# Editing a nanobody against a DUF3168 domain protein

The starting design was a 117-residue nanobody (VHH), modelled against a DUF3168 domain-containing protein from Lactobacillaceae. All structures and binding effects described here were computed, and none was measured.

Target: MASPEEDILSTVKSALKDLTVPSYFEGHKHLPALPYITISLSSVQEQHQLRTKEVIKATLAIDLYIDPAKTGQAYSIGRDMINRLQKVQGKEWWSQYNDYSLRTLQNEINGQPVLRLAFLVDYLIYSIKRGA

Starting design: QVQLQESGGGLVEAGGSLRLSCLGSGLFLSLKDMGWFRQAPGKEREFVASINRSGDTTNYADSVKGRFTISRDNAKNTVYLQMSSLKPEDTAVYYCAGGTDEFISVWGQGTQVTVSS

Modelled complex:
Amino acid sequence: MASPEEDILSTVKSALKDLTVPSYFEGHKHLPALPYITISLSSVQEQHQLRTKEVIKATLAIDLYIDPAKTGQAYSIGRDMINRLQKVQGKEWWSQYNDYSLRTLQNEINGQPVLRLAFLVDYLIYSIKRGA
Amino acid sequence: QVQLQESGGGLVEAGGSLRLSCLGSGLFLSLKDMGWFRQAPGKEREFVASINRSGDTTNYADSVKGRFTISRDNAKNTVYLQMSSLKPEDTAVYYCAGGTDEFISVWGQGTQVTVSS
Repeated sequence: MASPEEDILSTVKSALKDLTVPSYFEGHKHLPALPYITISLSSVQEQHQLRTKEVIKATLAIDLYIDPAKTGQAYSIGRDMINRLQKVQGKEWWSQYNDYSLRTLQNEINGQPVLRLAFLVDYLIYSIKRGA
Repeated sequence: QVQLQESGGGLVEAGGSLRLSCLGSGLFLSLKDMGWFRQAPGKEREFVASINRSGDTTNYADSVKGRFTISRDNAKNTVYLQMSSLKPEDTAVYYCAGGTDEFISVWGQGTQVTVSS
């Protein structure tokens, strides 16, 4: 039985499976060739506005790493990714896409410059199991 | 693809009753389960009720238990929310939602319910 956080993470991973760029959960020890996407849980926040309901906001950190010379392709991949994530429903817990933000950063991997599109994607997750 | 359309909202006096309908088009039976959510001005969307594909398992938010009943008619591609003993705090836009066995969600555009005191 997956926790709400585990459910949304695995579901997002599934939703990105058909992108042209492979995705991995963060902490993968074998760095793949560019481009690639990493997925992790950035934060969880209890929704105080709904005190009588157990609703959390889960923020996923989804990072696209790509050759800096391919900035246009990076934003195109990011748009396709977000379009898919906007339709995601958790498999075990009722959930709803909320919002996203993007920061474009320059990182370094093994001494080589890498473009990083750092997305934060929010989902509202309700404490209501989906039916079987 | 599946599209959902709510209807049946309106203005009703406290203590009254209202029945919402959610008509599905396209691959309606591909939806594993269906639900109703609501959103009052300035608040986040909240869960109201859900029903599985066969209709034999339902869930309700505590605030509506005993007053609201969710049901579905798969032959008509429709989900209903029967609301009774309505209170001003039930005032909200009501959304119909569904999800596939995989991970795709579908939401309707919403129908306004206003309960006057």

Residues are numbered sequentially along each chain, not by an antibody scheme.

The nanobody sat on the target using both its loops and its framework. In CDR3, F103 rested on the target's helix residues T11, S14 and A15, while the backbones of F103 and S105 hydrogen-bonded to the target's backbone at Q89 and K87, respectively. The target's R130 formed a salt bridge with D33 of CDR1 and hydrogen bonds with the backbone of the binder's G99 and T100. The binder's D33, F37 and S50 surrounded the target's W94, and framework residues F37, R45, F47 and W107 covered the target's Q96, Y126 and I128.

Each round edited the best design so far, called the parent, and was judged against it.

## Round 1: I104F

The predicted effect of I104F was a decrease in binding. In the parent, this CDR3 isoleucine only grazed the target's K87 and Q89. The variant had no reliable docked position, so its contacts could not show whether the larger ring itself was the problem. The edit was dropped.

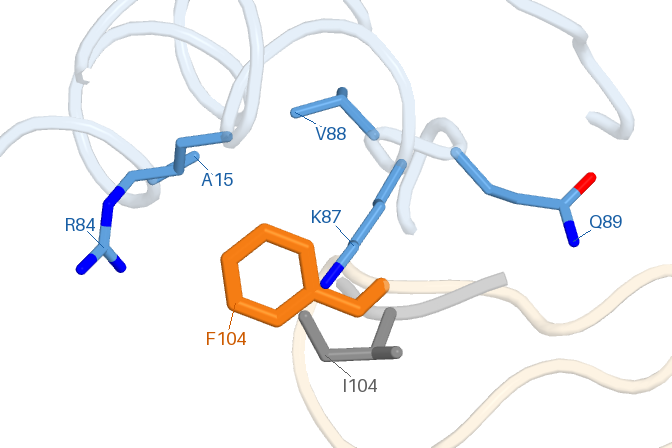
I104F near the target's A15, R84, K87, V88 and Q89, with the old side chain in gray, the new one in orange and target residues in blue. In every panel, a dashed line is a polar contact in that particular model; the text follows the consensus of the predictions, so the two can differ.

## Round 2: M34F

M34F was assessed for its effect on binding, and the prediction was unfavorable. The CDR1 methionine lay at the very edge of the target's W94, and phenylalanine came no closer to real packing. The contacts did not explain the decline. The starting design remained the parent.

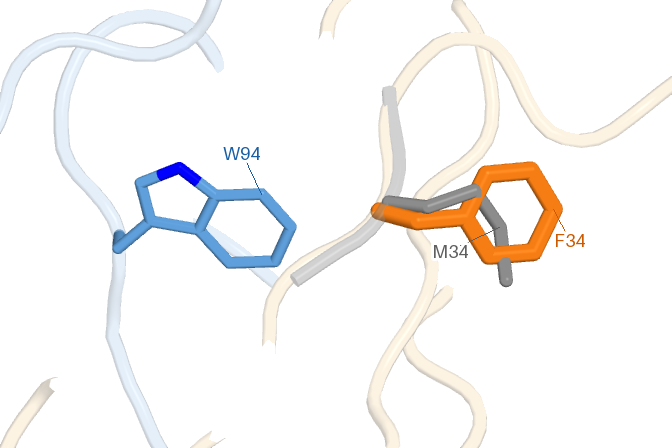
M34F beside the target's W94.

## Round 3: S50T/G99T/F103Y

When S50T/G99T/F103Y was introduced, predicted binding declined. In CDR2, T50 kept the serine's contact with the target's W94 and added I128. In CDR3, T99 packed against the target's Q89, W94 and R130 and still hydrogen-bonded to R130. Y103 kept its backbone bond to Q89, but its ring left S14 and A15 and lay against T11 and K91. The binder's S105 also lost a hydrogen bond to the backbone of K87.

Leaving the helix patch may have cost more than the new packing returned, but no single edit could be blamed. None was kept.

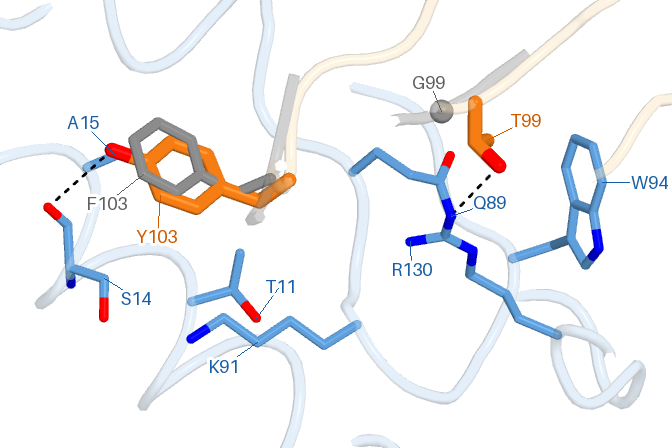
F103Y and G99T with the target's T11, S14, A15, Q89, K91, W94 and R130.

## Round 4: G98Y

The G98Y variant was expected to bind far less tightly than the parent. G98, at the start of CDR3, made only glancing contact with the target's W94, and with tyrosine there the complex could not be modelled with confidence. Glycine takes up little room and permits unusual backbone angles, so a large ring may have crowded the site or distorted the loop. The edit was discarded.

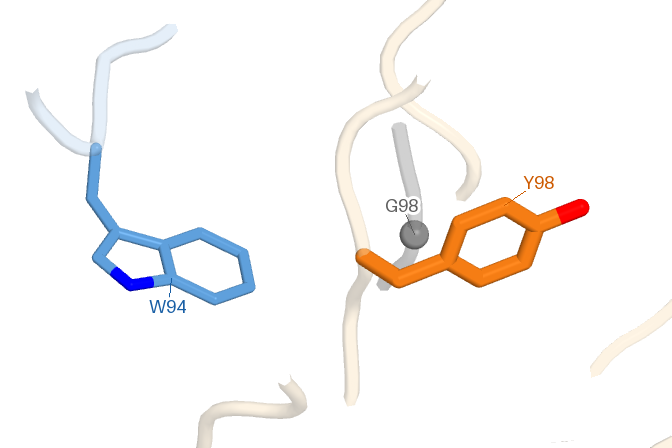
G98Y next to the target's W94.

## Round 5: F103R

For F103R, the computed change in binding was a large decrease. The CDR3 phenylalanine had covered the target's T11, S14 and A15 while its backbone paired with Q89. The arginine variant gave no dependable pose. A plausible reading is that these small helix residues suit a flat, nonpolar ring much better than a flexible, charged chain. F103 stayed.

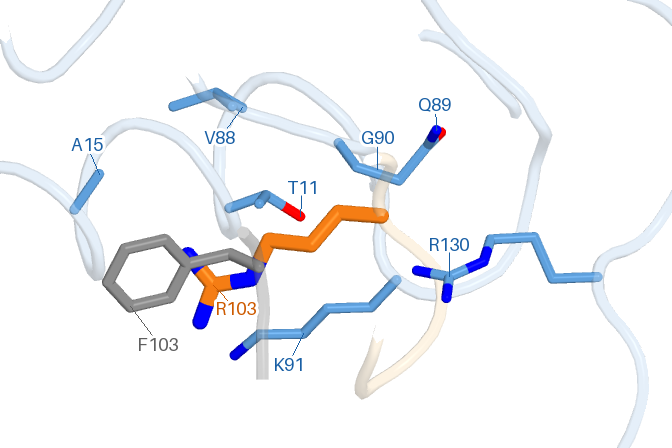
F103R, laid onto the earlier design's pose, with the target's T11, A15, V88, Q89, G90, K91 and R130.

## Round 6: S105G

S105G was evaluated next, and the predicted effect on binding was favorable. Glycine kept this CDR3 position's backbone pairing with the target's K87, but gave up the serine's extra hydrogen bond to K87 and its packing on Q89.

Other contacts shifted too. The binder's W107 gained packing on the target's Y126. R45 exchanged its packing on Q96 and its backbone bond to Y126 for a hydrogen bond to Q96, and S50 eased away from W94. Removing the side chain may have let CDR3 and the neighboring framework settle more comfortably. The variant became the parent.

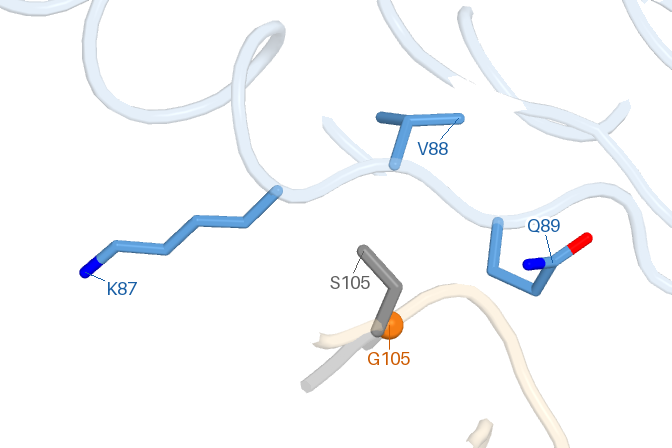
S105G alongside the target's K87, V88 and Q89.

## Round 7: M34L/G98K/F103Q

With M34L/G98K/F103Q in the parent, modelled binding fell sharply. The binder's M34 and G98 had only brushed the target's W94, whereas F103 had packed on S14 and A15 and paired with the backbone of Q89. No trustworthy pose emerged for the variant.

The edits could not be separated, although positions 98 and 103 had each shown a large predicted loss when changed alone. The result was consistent with a need for little bulk at the first and a nonpolar ring at the second. The parent was unchanged.

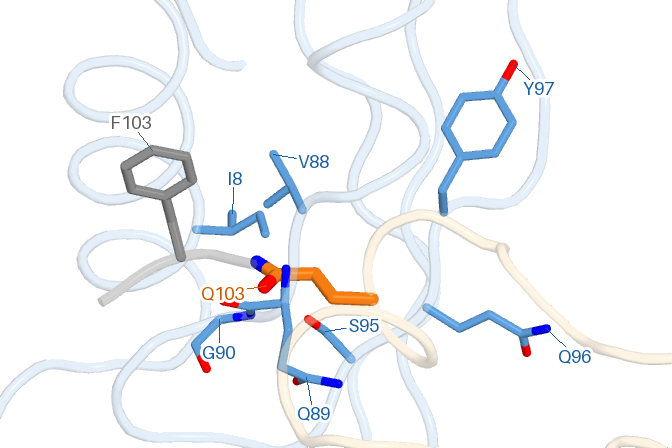
F103Q, laid onto the earlier design's pose, with the target's I8, V88, Q89, G90, S95, Q96 and Y97.

## Round 8: E102D

The E102D variant was predicted to bind about as well as the parent. Both acids at this CDR3 position sat on the fringe of the target's Q89 and K91. Elsewhere, the binder's R45 went from hydrogen bonding with Q96 back to packing on it, and W107 lost its contact with Y126. Shortening a peripheral side chain while keeping its charge apparently mattered little, and the edit was not adopted.

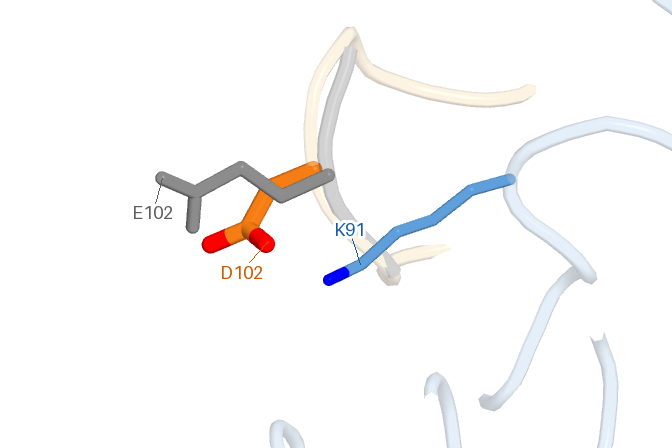
E102D near the target's K91.

## Round 9: M34F

M34F, now on the parent carrying G105, gave essentially no change in predicted binding. Methionine and phenylalanine again only skimmed the target's W94. The decline of round 2 did not recur, for no reason visible in the contacts. The parent kept M34.

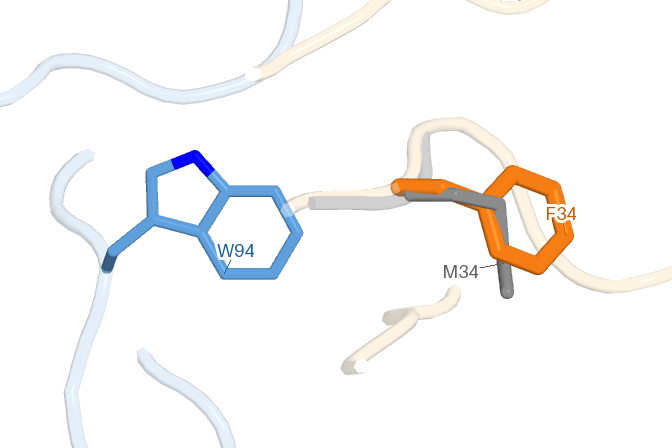
M34F and the target's W94.

## Round 10: G105Q

G105Q was examined for its effect on binding, and the computed verdict was unfavorable. Glutamine preserved the backbone pairing with the target's K87, packed on and hydrogen-bonded to Q89, and reached the backbone of S95. The binder's R45 regained its backbone bond to Y126 and S50 returned to W94, while W107 lost its packing on Y126.

These shifts partly reversed those of round 6. Serine and glutamine both made more local contacts than glycine yet fared worse, which suggested that a side chain here interfered with the wider fit. G105 was retained.

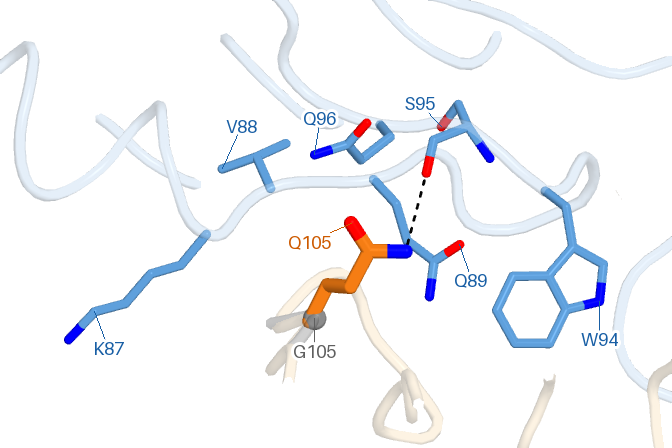
G105Q among the target's K87, V88, Q89, W94, S95 and Q96.

## Round 11: K32R

Once K32R was introduced, predicted binding dropped steeply. In the parent, this CDR1 lysine hydrogen-bonded to the backbone of the target's G131. The arginine variant could not be placed with any certainty. The charge was unchanged, so the broader guanidinium group may have fitted poorly near the target's R130, though no contacts were available to confirm this. The edit was set aside.

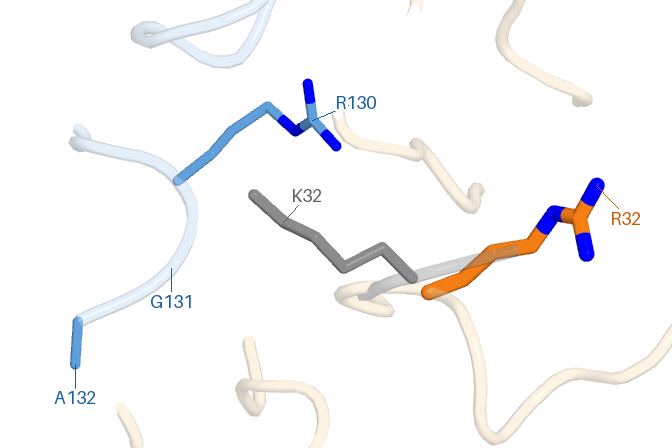
K32R by the target's R130, G131 and A132.

## Round 12: I104F

On the current parent, the I104F variant was expected to bind more tightly. Where isoleucine had hardly reached the target's K87 and Q89, phenylalanine packed on K87. The long hydrocarbon portion of a lysine offers a good surface for an aromatic ring.

The same edit had lowered predicted binding in round 1, and the only sequence difference between the two parents was S105G. The adjacent glycine may have given the loop the freedom to seat the ring. F104 was carried forward.

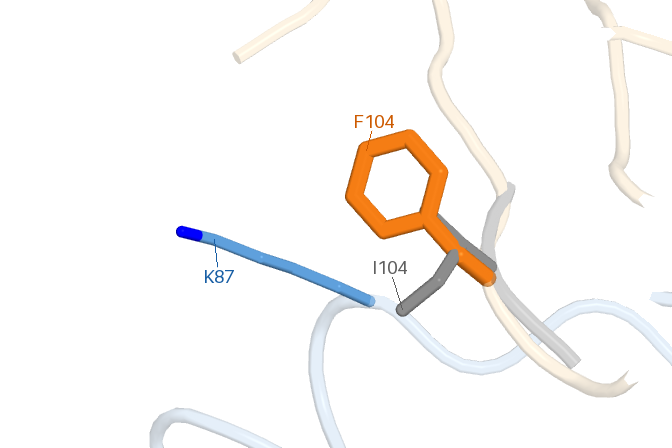
I104F with the target's K87.

## Round 13: M34F

With F104 in place, the computed change in binding for M34F was negligible. Either side chain remained marginal to the target's W94, so the ring offered no evident interface benefit. The parent stayed as it was.

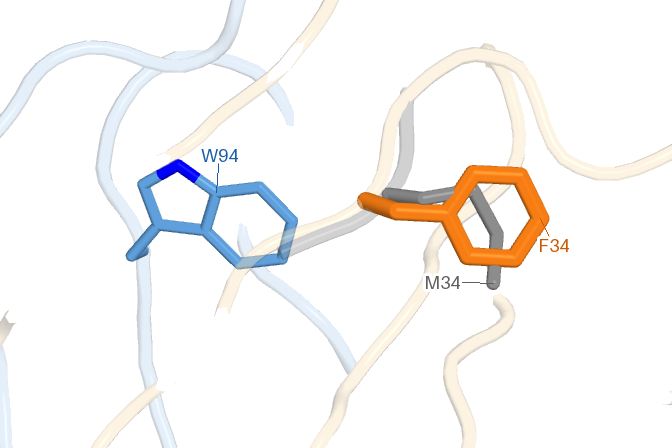
M34F close to the target's W94.

## Round 14: S50A

S50A was scored for its effect on binding, and the prediction was favorable. The CDR2 serine had only a faint contact with the target's W94. Alanine instead packed on A132, the last residue of the target sequence, and the binder's T57 and N59 closed in on A132 as well.

Losing the hydroxyl probably made a better seat for this small, nonpolar residue. The larger, polar threonine of round 3 had not produced that contact, though it came with other edits. A50 joined the parent.

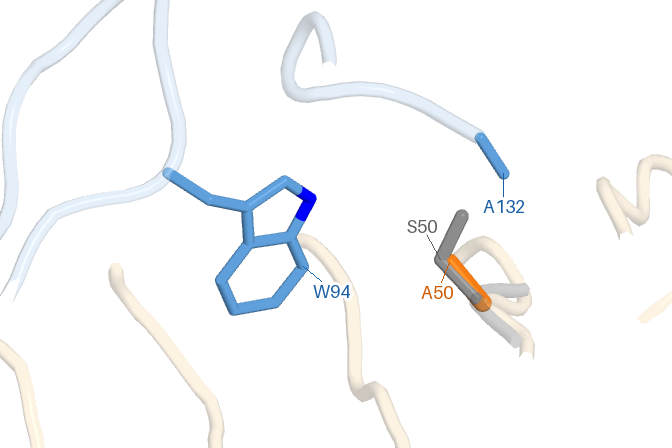
S50A with the target's W94 and A132.

## Round 15: D33E

When D33E was added to the parent, modelled binding weakened. Glutamate reproduced the CDR1 aspartate's contacts with the target: packing on W94 and R130, the salt bridge to R130 and the hydrogen bond to the backbone of G131. However, the binder's A50, T57 and N59 all lost A132. The extra methylene may have displaced the end of the target chain enough to pull it away from CDR2. D33 was kept.

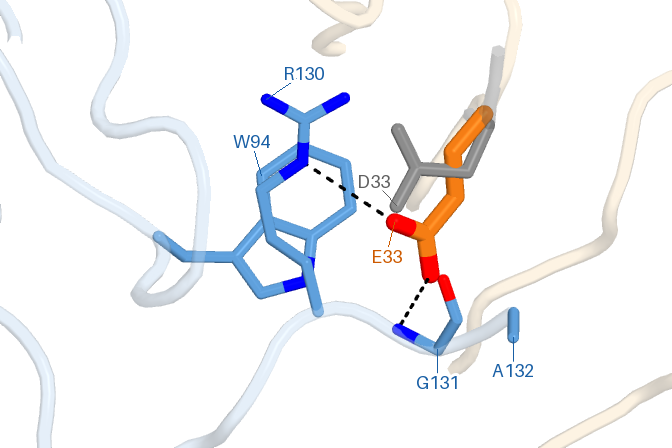
D33E with the target's W94, R130, G131 and A132.

## Round 16: L31F/M34F/E102D

The L31F/M34F/E102D variant was predicted to bind more tightly than the parent. The edited positions themselves showed little change. Position 31 in CDR1 had no stable target contact before or after, position 34 still grazed the target's W94, and position 102 stayed at the margin of T11, Q89 and K91. The new packing appeared elsewhere, between the binder's K32 and the target's R130 and between the binder's A97 and the target's W94.

This pointed to an indirect effect on loop shape. M34F and E102D had not helped alone on earlier parents, but L31F was never isolated, so the gain could only be credited to the set. All three were carried forward.

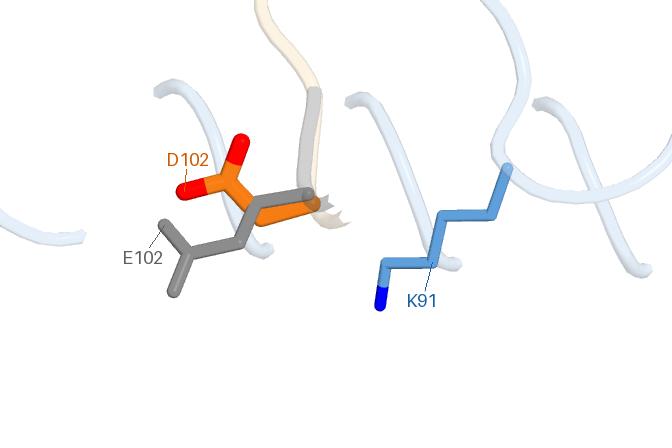
E102D beside the target's K91.

## Round 17: F104E

The predicted change in binding for F104E was a decrease. Glutamate gave up the ring's packing on the target's K87 and only skirted K87 and Q89, forming no salt bridge with the lysine. The binder's D102 did gain a salt bridge to K91, but K32 lost its packing on R130. An exposed ion pair competes with water and probably could not repay the lost packing. The edit was not kept.

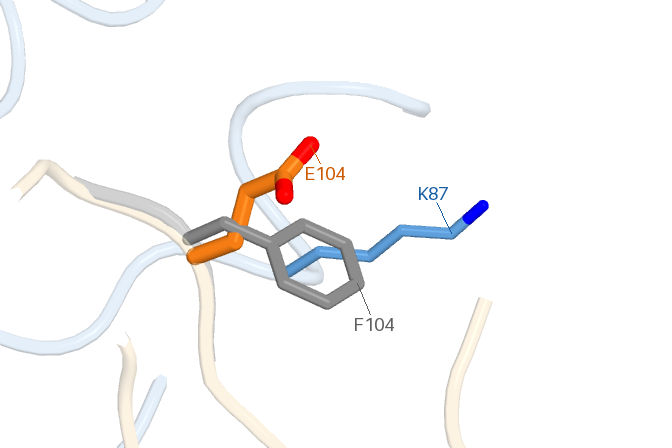
F104E near the target's K87.

## The resulting design

The best design was the one from round 16, carrying L31F/M34F/S50A/E102D/I104F/S105G. It was predicted to bind far better than the starting design, with a confidently modelled interface.

Final design: QVQLQESGGGLVEAGGSLRLSCLGSGLFLSFKDFGWFRQAPGKEREFVAAINRSGDTTNYADSVKGRFTISRDNAKNTVYLQMSSLKPEDTAVYYCAGGTDDFFGVWGQGTQVTVSS

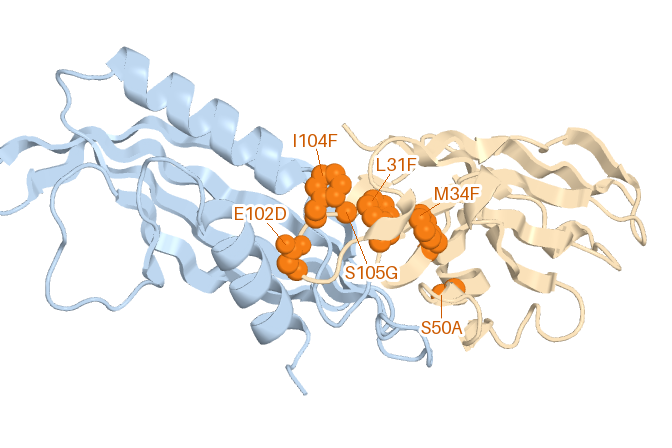
The whole final complex, with the target in pale blue, the binder in pale orange and the side chains that differ from the start as orange spheres.

## What the predictions favor for this target

Along the target's K87–Q89 loop, the predictions favor a CDR3 that pairs backbone to backbone through positions 103 and 105. Position 103 suits phenylalanine, resting on the helix at S14 and A15. Position 105 does best with glycine, and with that glycine present, phenylalanine at 104 can pack on K87.

At the target's C-terminal end, the favored binder has a short acid, D33, engaging R130 and G131, with lysine beside it at 32. The backbone of G99 and T100 also holds R130, and a small nonpolar A50 cradles A132 together with T57 and N59. The framework aromatics F37, F47 and W107 cover the target's W94, S95, Q96, Y126 and I128, although their roles were not tested by editing.

The predictions argue against large side chains at binder position 98, charged or strongly polar replacements at 103, an acid at 104, and serine or glutamine at 105. Even the charge-preserving K32R and D33E were disfavored. Positions 34 and 102 are peripheral and more tolerant. Overall, the models favor close packing and backbone fit over extra polar contacts, and an edit's predicted value can depend on its neighbors.